Walking Through the Redesign of an Antibody Fv Against a Cyanobacterial HesB Family Protein

The target is a putative HesB family protein from Cyanobacteriota, and the binder is an antibody Fv made of a VH and a VL chain.

Target sequence: MMQLSPAAASEIKRLKLKQPQNVLFRLAIKPGGCSGWFYDTSFDETVKVSDRVFDLNGIQLVVDADSLKYVDALIVDYSEDLMGGGFRFQNPLASSICGCGNSFNLNQDSLSNNQ

Starting design, with each chain numbered sequentially from its first residue: VH: EVQLQESGPSLVKPSQTLSLTCSVTGDSITRDIRSWIRKFPGNKLEYMGYIFLTGNIYYHPSLKSRISITRDTSKNQYYLQLNSVTTEDTATYYCASNNDDVWGAGTTVTVSS VL: DIVLTQSPATLSVTPGDSVSLSCRASQSVRSILHWYQQKSHESPRLLIKYADTRASGIPSRFSGSGSGTDFTLSINSVETEDFGMYFCQQLYDNSSTFGGGTKLEIK

Predicted structure:
Amino acid sequence: MMQLSPAAASEIKRLKLKQPQNVLFRLAIKPGGCSGWFYDTSFDETVKVSDRVFDLNGIQLVVDADSLKYVDALIVDYSEDLMGGGFRFQNPLASSICGCGNSFNLNQDSLSNNQ
Amino acid sequence: EVQLQESGPSLVKPSQTLSLTCSVTGDSITRDIRSWIRKFPGNKLEYMGYIFLTGNIYYHPSLKSRISITRDTSKNQYYLQLNSVTTEDTATYYCASNNDDVWGAGTTVTVSS
Amino acid sequence: DIVLTQSPATLSVTPGDSVSLSCRASQSVRSILHWYQQKSHESPRLLIKYADTRASGIPSRFSGSGSGTDFTLSINSVETEDFGMYFCQQLYDNSSTFGGGTKLEIK
Repeated sequence: MMQLSPAAASEIKRLKLKQPQNVLFRLAIKPGGCSGWFYDTSFDETVKVSDRVFDLNGIQLVVDADSLKYVDALIVDYSEDLMGGGFRFQNPLASSICGCGNSFNLNQDSLSNNQ
Repeated sequence: EVQLQESGPSLVKPSQTLSLTCSVTGDSITRDIRSWIRKFPGNKLEYMGYIFLTGNIYYHPSLKSRISITRDTSKNQYYLQLNSVTTEDTATYYCASNNDDVWGAGTTVTVSS
Repeated sequence: DIVLTQSPATLSVTPGDSVSLSCRASQSVRSILHWYQQKSHESPRLLIKYADTRASGIPSRFSGSGSGTDFTLSINSVETEDFGMYFCQQLYDNSSTFGGGTKLEIK
């Protein structure tokens, strides 16, 4: 089950105040980045019929169909450090994480767990 | 536990407007994509359209000139209106929620003089 | 619209048989295809989502496979409660079309 920490929820609410009224917080996992895959967060005005919506800590988080199998056990957190704030991702499917924390390599065995 | 219930008339005359209500319990209607689907005699299913939590709406192009999907968040209900109906609009109408994988029980509407 | 062609139209089997139902799309829908069961006087019940993932509470005798244009619903050892209609639905685009259905009936 995907989880969103209270800190992450608070930051999303803060960022949403800067957005038009009819936007959604979207999380996607896309190919690219320094480790082959990355977490893409955005505010989006559009939706597709295949999207799934999660209500986590008062946040409606939208995930596209292609990302769903990669986010099942994802924990989304937010923290501040000396260089500023950022979202943090803890994903059992990730075999390694780039130093920036936003890119990862997939665990091959975890991708083949469908019977 | 999310439940959906369709309500509205079971008989509508040709050229009139078909109006249906979907009542949602166990969740806010803004938490999911809320859809209308119909099943014709002969077991053919047609996806009619949806309303999304931001108020964004999709209508199937074949229905776009006649269909309206709206919602009332204070009543936790969403609605289907289909204008200028003909006997070919006779069907069982379902409301459905994508994230919860839940369909209503359906309501059969006959369009007849 | 993306056309989904289901075959066969009717499948007559004895409980205990294993069966495969086909859904073919007119263009690639990647893996964004659902399978439903509908029994008489009931609403559709989601069986398989995203081509291969069983929905909650669905028995393991149901499985899905395929991607792109060719999809299969498999039922291993059909039970008497499995008789009814089966539909595929693509969600690749917003038209979200359904197949014409396969009737699974007792021989």

Everything below is computed, not measured: a model predicted the structures, and the changes in binding come from scoring those predicted interfaces.

The first design joined two substitutions, VH Y50L + VL L91F. VH Y50, in CDR-H2, lay against V47 and V49 of the target, and its side chain hydrogen-bonded to the backbone of V47. VL L91, in CDR-L3, sat against target V49 and S50. The pair was a poorer predicted binder than the starting design, which stayed the template. VH L50 kept only the contact with target V49, while VL F91 held the same two neighbors as before. VH F52 also lost its contact with target L24. Leucine cannot form a side-chain hydrogen bond, which may be part of the cost, though the two changes were not separated.

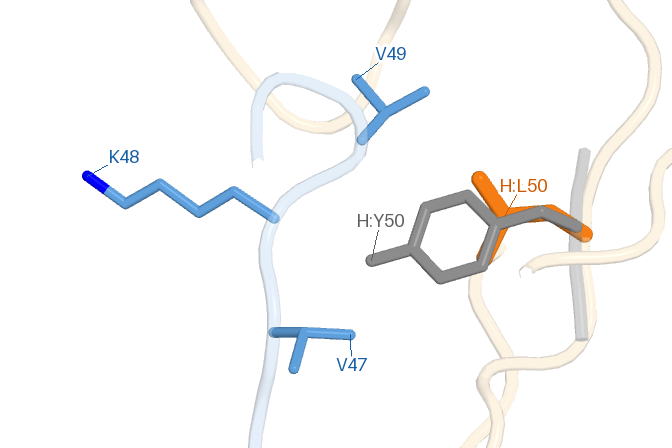
VH Y50L beside target residues V47, K48 and V49, with the old side chain in gray, the new one in orange and the target in blue. Here and below, any dashes link polar atoms that lie close in one sampled model; the description keeps to bonds found in a majority of the models.

Next came VH T30K + VL N94M. VH T30, in CDR-H1, hydrogen-bonded to target Q60 through its own backbone, and the side chain of VL N94, in CDR-L3, hydrogen-bonded to the backbone of target V49. Predicted affinity hardly moved, and the template was kept. VH K30 made the same backbone bond, as one might expect when only the side chain changes. VL M94 gave up its hydrogen bond and rested on target K48 and V49 instead, so apolar contact may have made up for the lost polar one.

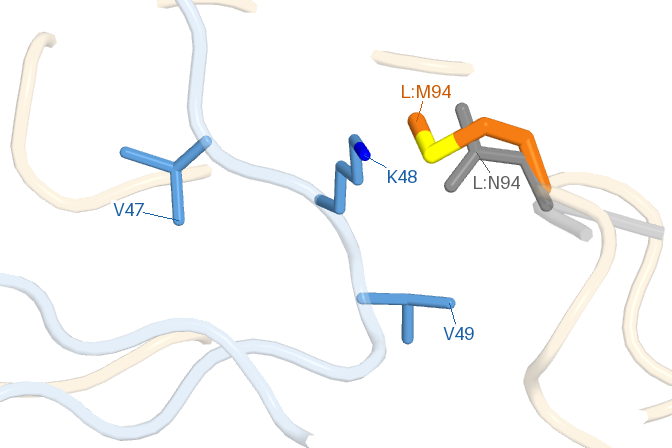
VL N94M beside target residues V47, K48 and V49.

The third design carried one substitution, VH F52G in CDR-H2. The phenylalanine had been in contact with target L24, V47 and V53, a greasy patch. The predicted effect was positive and large, and this design became the new template. G52 itself only grazed target V47, but its neighbors did more: VH L53 now reached target V47, and VH T54 touched target V23 and E45. A likely reading is that removing the bulky ring let the rest of the loop settle closer.

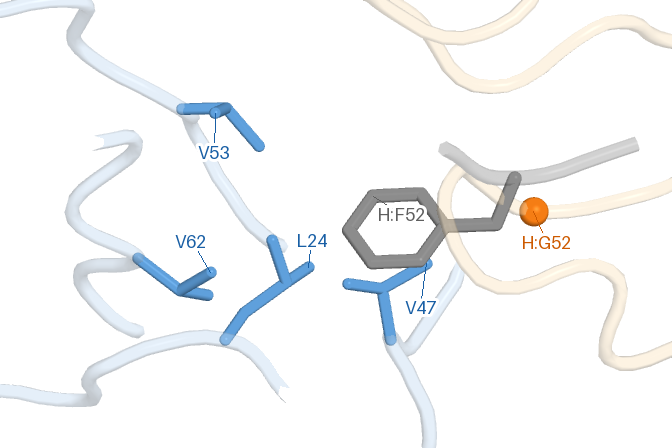
VH F52G beside target residues L24, V47, V53 and V62.

VL I32V trimmed a CDR-L1 side chain that leaned on target A65. The modelled interaction was about as strong as before, and the template did not change. V32 still met A65 and also touched target S50, while VL N94 gained contact with target K48. Both side chains are apolar and similar in size, which probably explains the small difference.

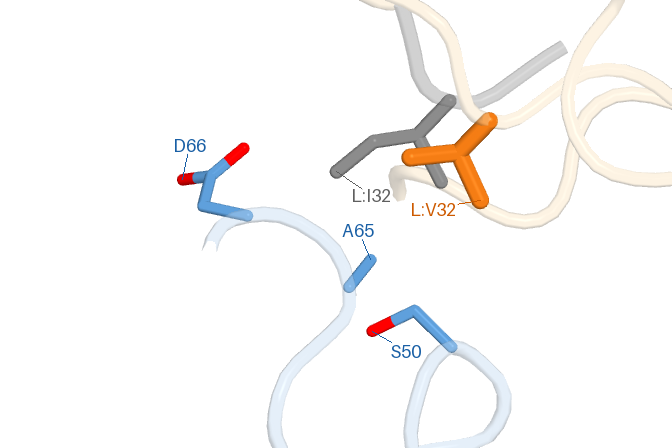
VL I32V beside target residues S50, A65 and D66.

VH N99G + VL N94A followed. VH N99, in CDR-H3, was well engaged: its side chain hydrogen-bonded to the backbone of target V53, its own backbone bonded to target R52, and it lay against R52 as well. VL N94 still held the backbone of target V49. Predicted affinity fell sharply, so the template stood. G99 was left with a glancing contact with target R52, and A94 with a similar one with V49. Neither new side chain can hydrogen-bond, a plausible cause of the loss, but the design cannot say which position mattered more.

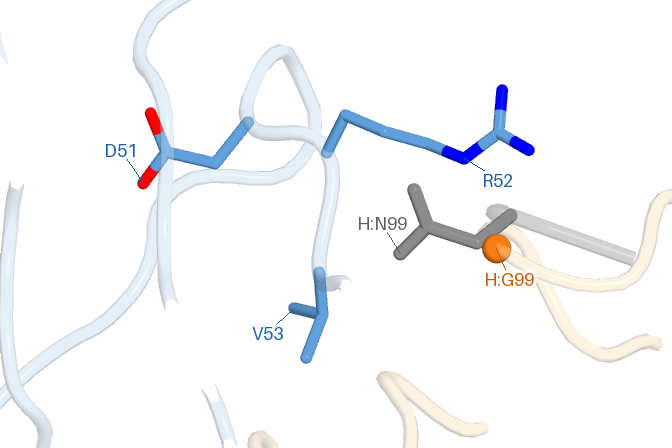
VH N99G beside target residues D51, R52 and V53.

Position 99 changed again in VH N99Y + VL D93V. N99 had the contacts just described, while VL D93, in CDR-L3, made only slight contact with target V49. The pair was expected to hurt binding, and it was not carried forward. Y99 touched target V53 but lost the hydrogen bonds and the contact with R52; V93 was as marginal as D93. Some VL contacts appeared, including a backbone-to-backbone hydrogen bond from L91 to target S50, yet VL Y50 lost its hold on target L68. The larger ring may not have replaced what the small polar side chain did.

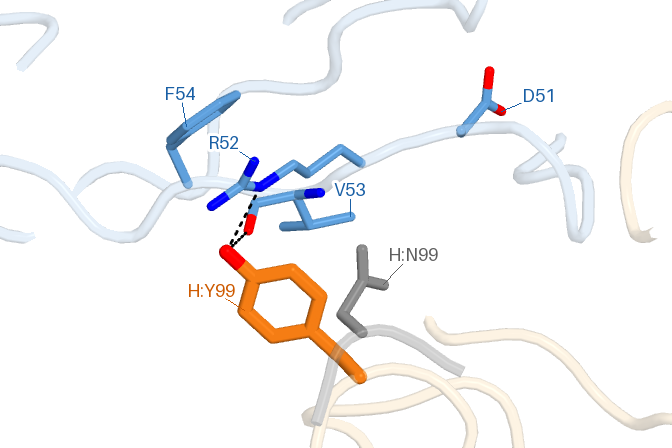
VH N99Y beside target residues D51, R52, V53 and F54.

VH Y50F + VH L53F altered two CDR-H2 residues. Y50 hydrogen-bonded to the backbone of target V47 and lay against K48 and V49; L53 filled the apolar patch of target L24, V47 and V53. The modelled interaction got weaker, and the template was retained. F53 kept all of L53's neighbors and added target V62, while F50 touched V47 and V49 without a hydrogen bond. More apolar contact did not rescue the design, which fits a useful role for the tyrosine's hydroxyl, though F53 could also be to blame.

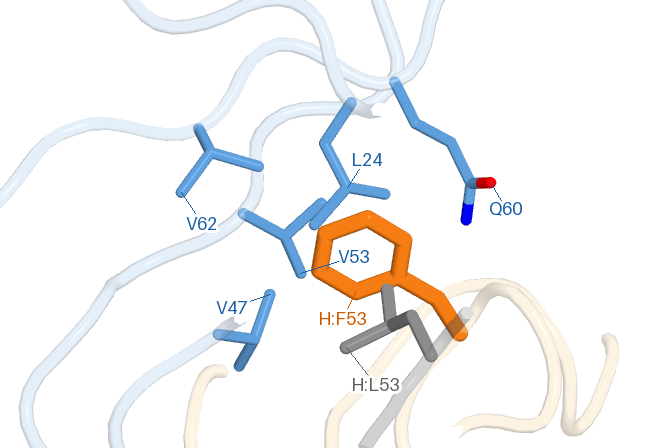
VH L53F beside target residues L24, V47, V53, Q60 and V62.

VH L53I + VL Y50S came next. VH L53 touched target L24, V47 and V53. VL Y50, in CDR-L2, hydrogen-bonded through its side chain to the backbone of target S50 and covered A65 and L68. This was a much poorer predicted binder, and the template remained. I53 lost contact with target V47, and VL S50 had no lasting contact with the target at all. Serine is far smaller than tyrosine, so lost reach is a reasonable suspicion.

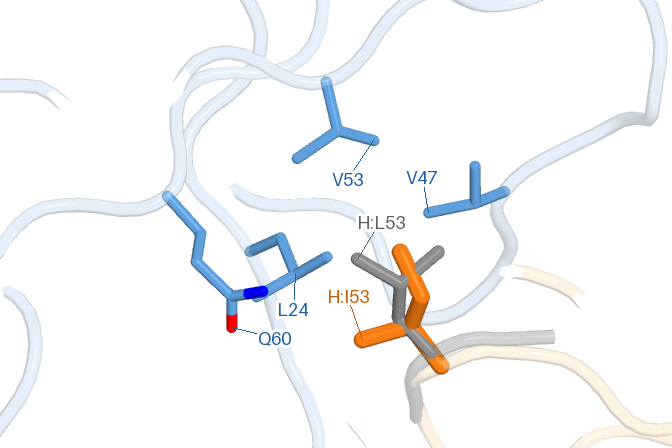
VH L53I beside target residues L24, V47, V53 and Q60.

VL Y50S was then made alone, removing the same tyrosine contacts with target S50, A65 and L68. Predicted affinity fell, though less steeply than for the pair, and the template held. Again the serine found no steady partner. The tyrosine therefore seems to matter in its own right, and VH L53I probably added to the earlier loss.

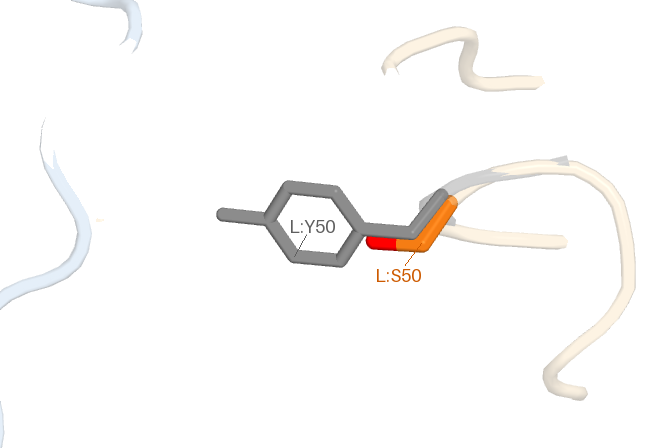
VL Y50S, with the old binder laid onto the new pose; no target residue is close enough to be drawn.

VH R31F + VH L53P changed CDR-H1 and CDR-H2 together. R31 formed a salt bridge with target D55, and L53 covered target L24, V47 and V53. The pair was a better predicted binder and became the new template. F31 lay against target D55 and Q60 in place of the salt bridge, P53 kept all three of leucine's neighbors, and VH N99 lost its contact with target R52. These contacts do not explain the gain, and the two substitutions cannot be credited separately.

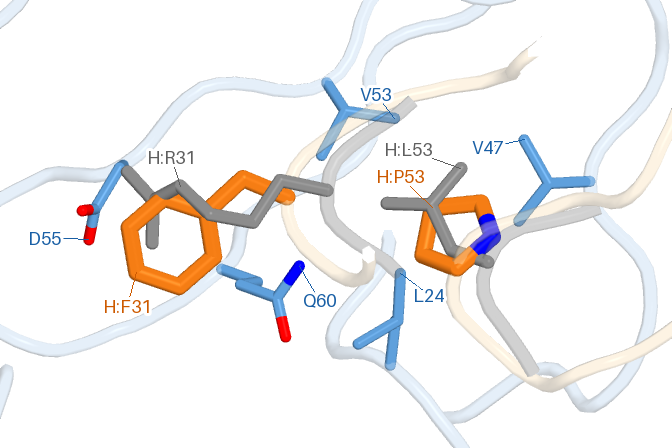
VH L53P and VH R31F beside target residues L24, V47, V53, D55 and Q60.

VL L91I swapped one apolar CDR-L3 side chain for another of the same size. In this template, L91 rested on target V49. The predicted effect was close to nil, and the template stayed in place. I91 touched target V49 and also S50, so the chemistry there was little altered.

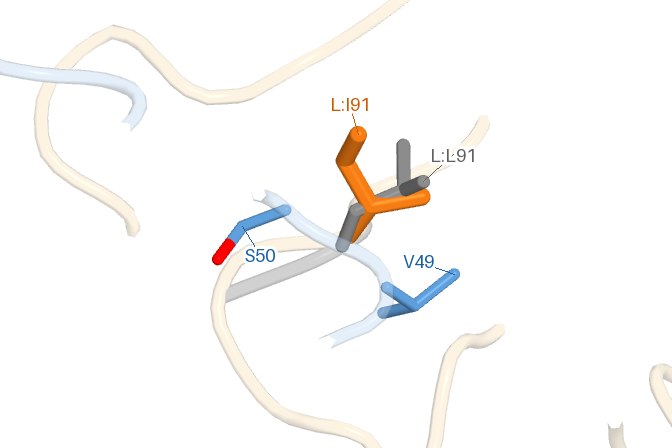
VL L91I beside target residues V49 and S50.

VH P53Y + VH N99D tested both loops at once. P53 sat against target L24, V47 and V53; N99 touched target V53 and hydrogen-bonded to its backbone. The modelled interaction became far weaker, and the template was not replaced. The model could not place either new side chain reliably, so the contacts offer no explanation. Tyrosine's bulk and aspartate's negative charge are both possible culprits.

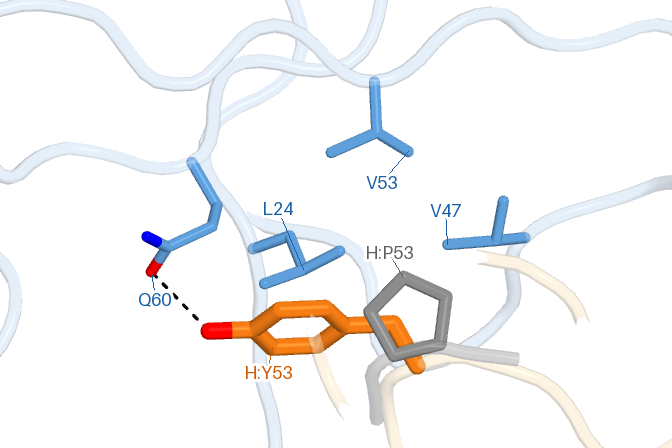
VH P53Y beside target residues L24, V47, V53 and Q60.

VH P53L + VH N99W restored leucine at 53 and placed a large aromatic at 99. The old residues had the same contacts as in the previous design. Predicted affinity dropped heavily, leaving the template as it was. L53 met the same three target residues as P53. W99 touched target D51, R52 and V53 and hydrogen-bonded to the backbone of D51, but the bond to V53 was gone, and VH F31 lost target D55. The tryptophan's size may have disturbed the fit, even with contacts to spare.

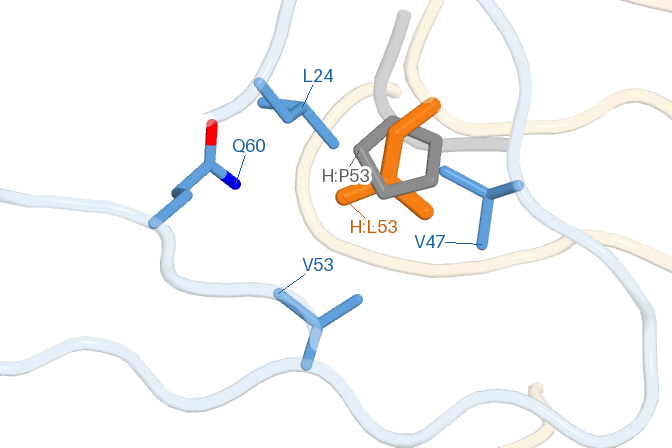
VH P53L beside target residues L24, V47, V53 and Q60.

VH N56K changed the far end of CDR-H2, where N56 touched target T46 and its side chain hydrogen-bonded to the backbone of V47. The computed change was negligible, and the template went on unaltered. K56 formed a salt bridge with target E45 and touched T46, while VH Y50 lost target K48. One polar interaction seems to have been traded for another.

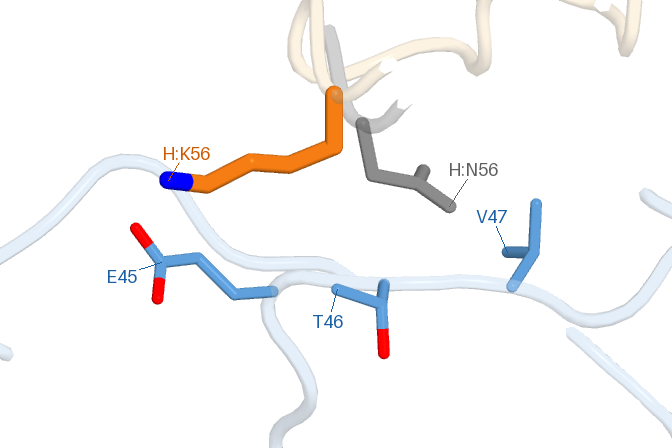
VH N56K beside target residues E45, T46 and V47.

VH F31S replaced the CDR-H1 ring that lay against target D55 and Q60. Predicted binding was again about level, so the template was kept. S31 made only faint contact with target V53, D55 and Q60. Losses at VH Y50, VH P53 and VL I32 came with a new contact from VL S96 to target V49. The ring at 31 apparently contributes little.

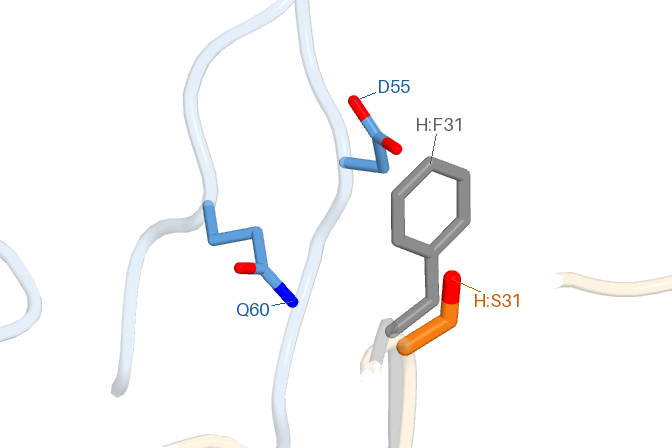
VH F31S beside target residues D55 and Q60.

That was the last design tried. The best overall is the template carrying VH F52G, R31F and L53P, a far better predicted binder than the starting design, with a predicted interface of moderate confidence.

Final design: VH: EVQLQESGPSLVKPSQTLSLTCSVTGDSITFDIRSWIRKFPGNKLEYMGYIGPTGNIYYHPSLKSRISITRDTSKNQYYLQLNSVTTEDTATYYCASNNDDVWGAGTTVTVSS VL: DIVLTQSPATLSVTPGDSVSLSCRASQSVRSILHWYQQKSHESPRLLIKYADTRASGIPSRFSGSGSGTDFTLSINSVETEDFGMYFCQQLYDNSSTFGGGTKLEIK

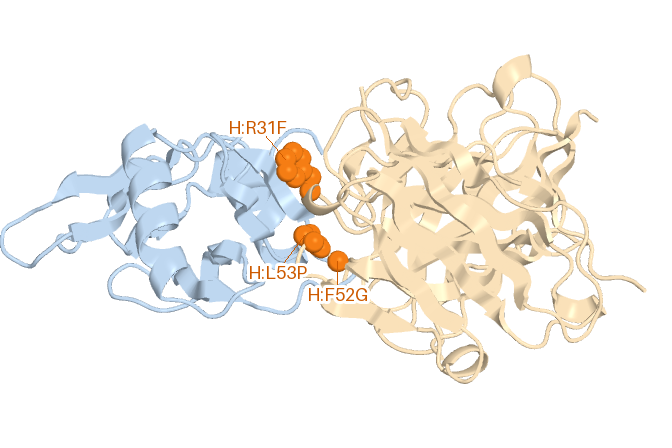
The whole final complex, with the target in pale blue, the binder in pale orange and the side chains that differ from the start as orange spheres.

For this target, the predictions favor a close-fitting CDR-H2. Glycine at VH 52 is the clearest lesson, since that substitution was made alone and helped greatly. At VH 53, facing the apolar patch of target L24, V47 and V53, they favor a compact apolar residue such as proline. Phenylalanine, tyrosine and isoleucine there all came in losing designs, though always with a partner change.

Tyrosine is favored at two positions. At VL 50, its loss alone was costly. At VH 50, leucine and phenylalanine both gave up the hydrogen bond to target V47 and both came in poorer designs, again with partners. At VH 99, keep the small, polar asparagine, which bonds to the backbone of target V53: glycine, tyrosine, aspartate and tryptophan all appeared in weaker designs, none of them tested alone.

Other positions look forgiving. Valine at VL 32, isoleucine at VL 91, lysine at VH 56 and serine at VH 31 each changed little. What to avoid, on these predictions, is bulk at VH 52, large aromatics at VH 53 and VH 99, and the loss of either tyrosine. More contacts did not reliably mean a better predicted binder.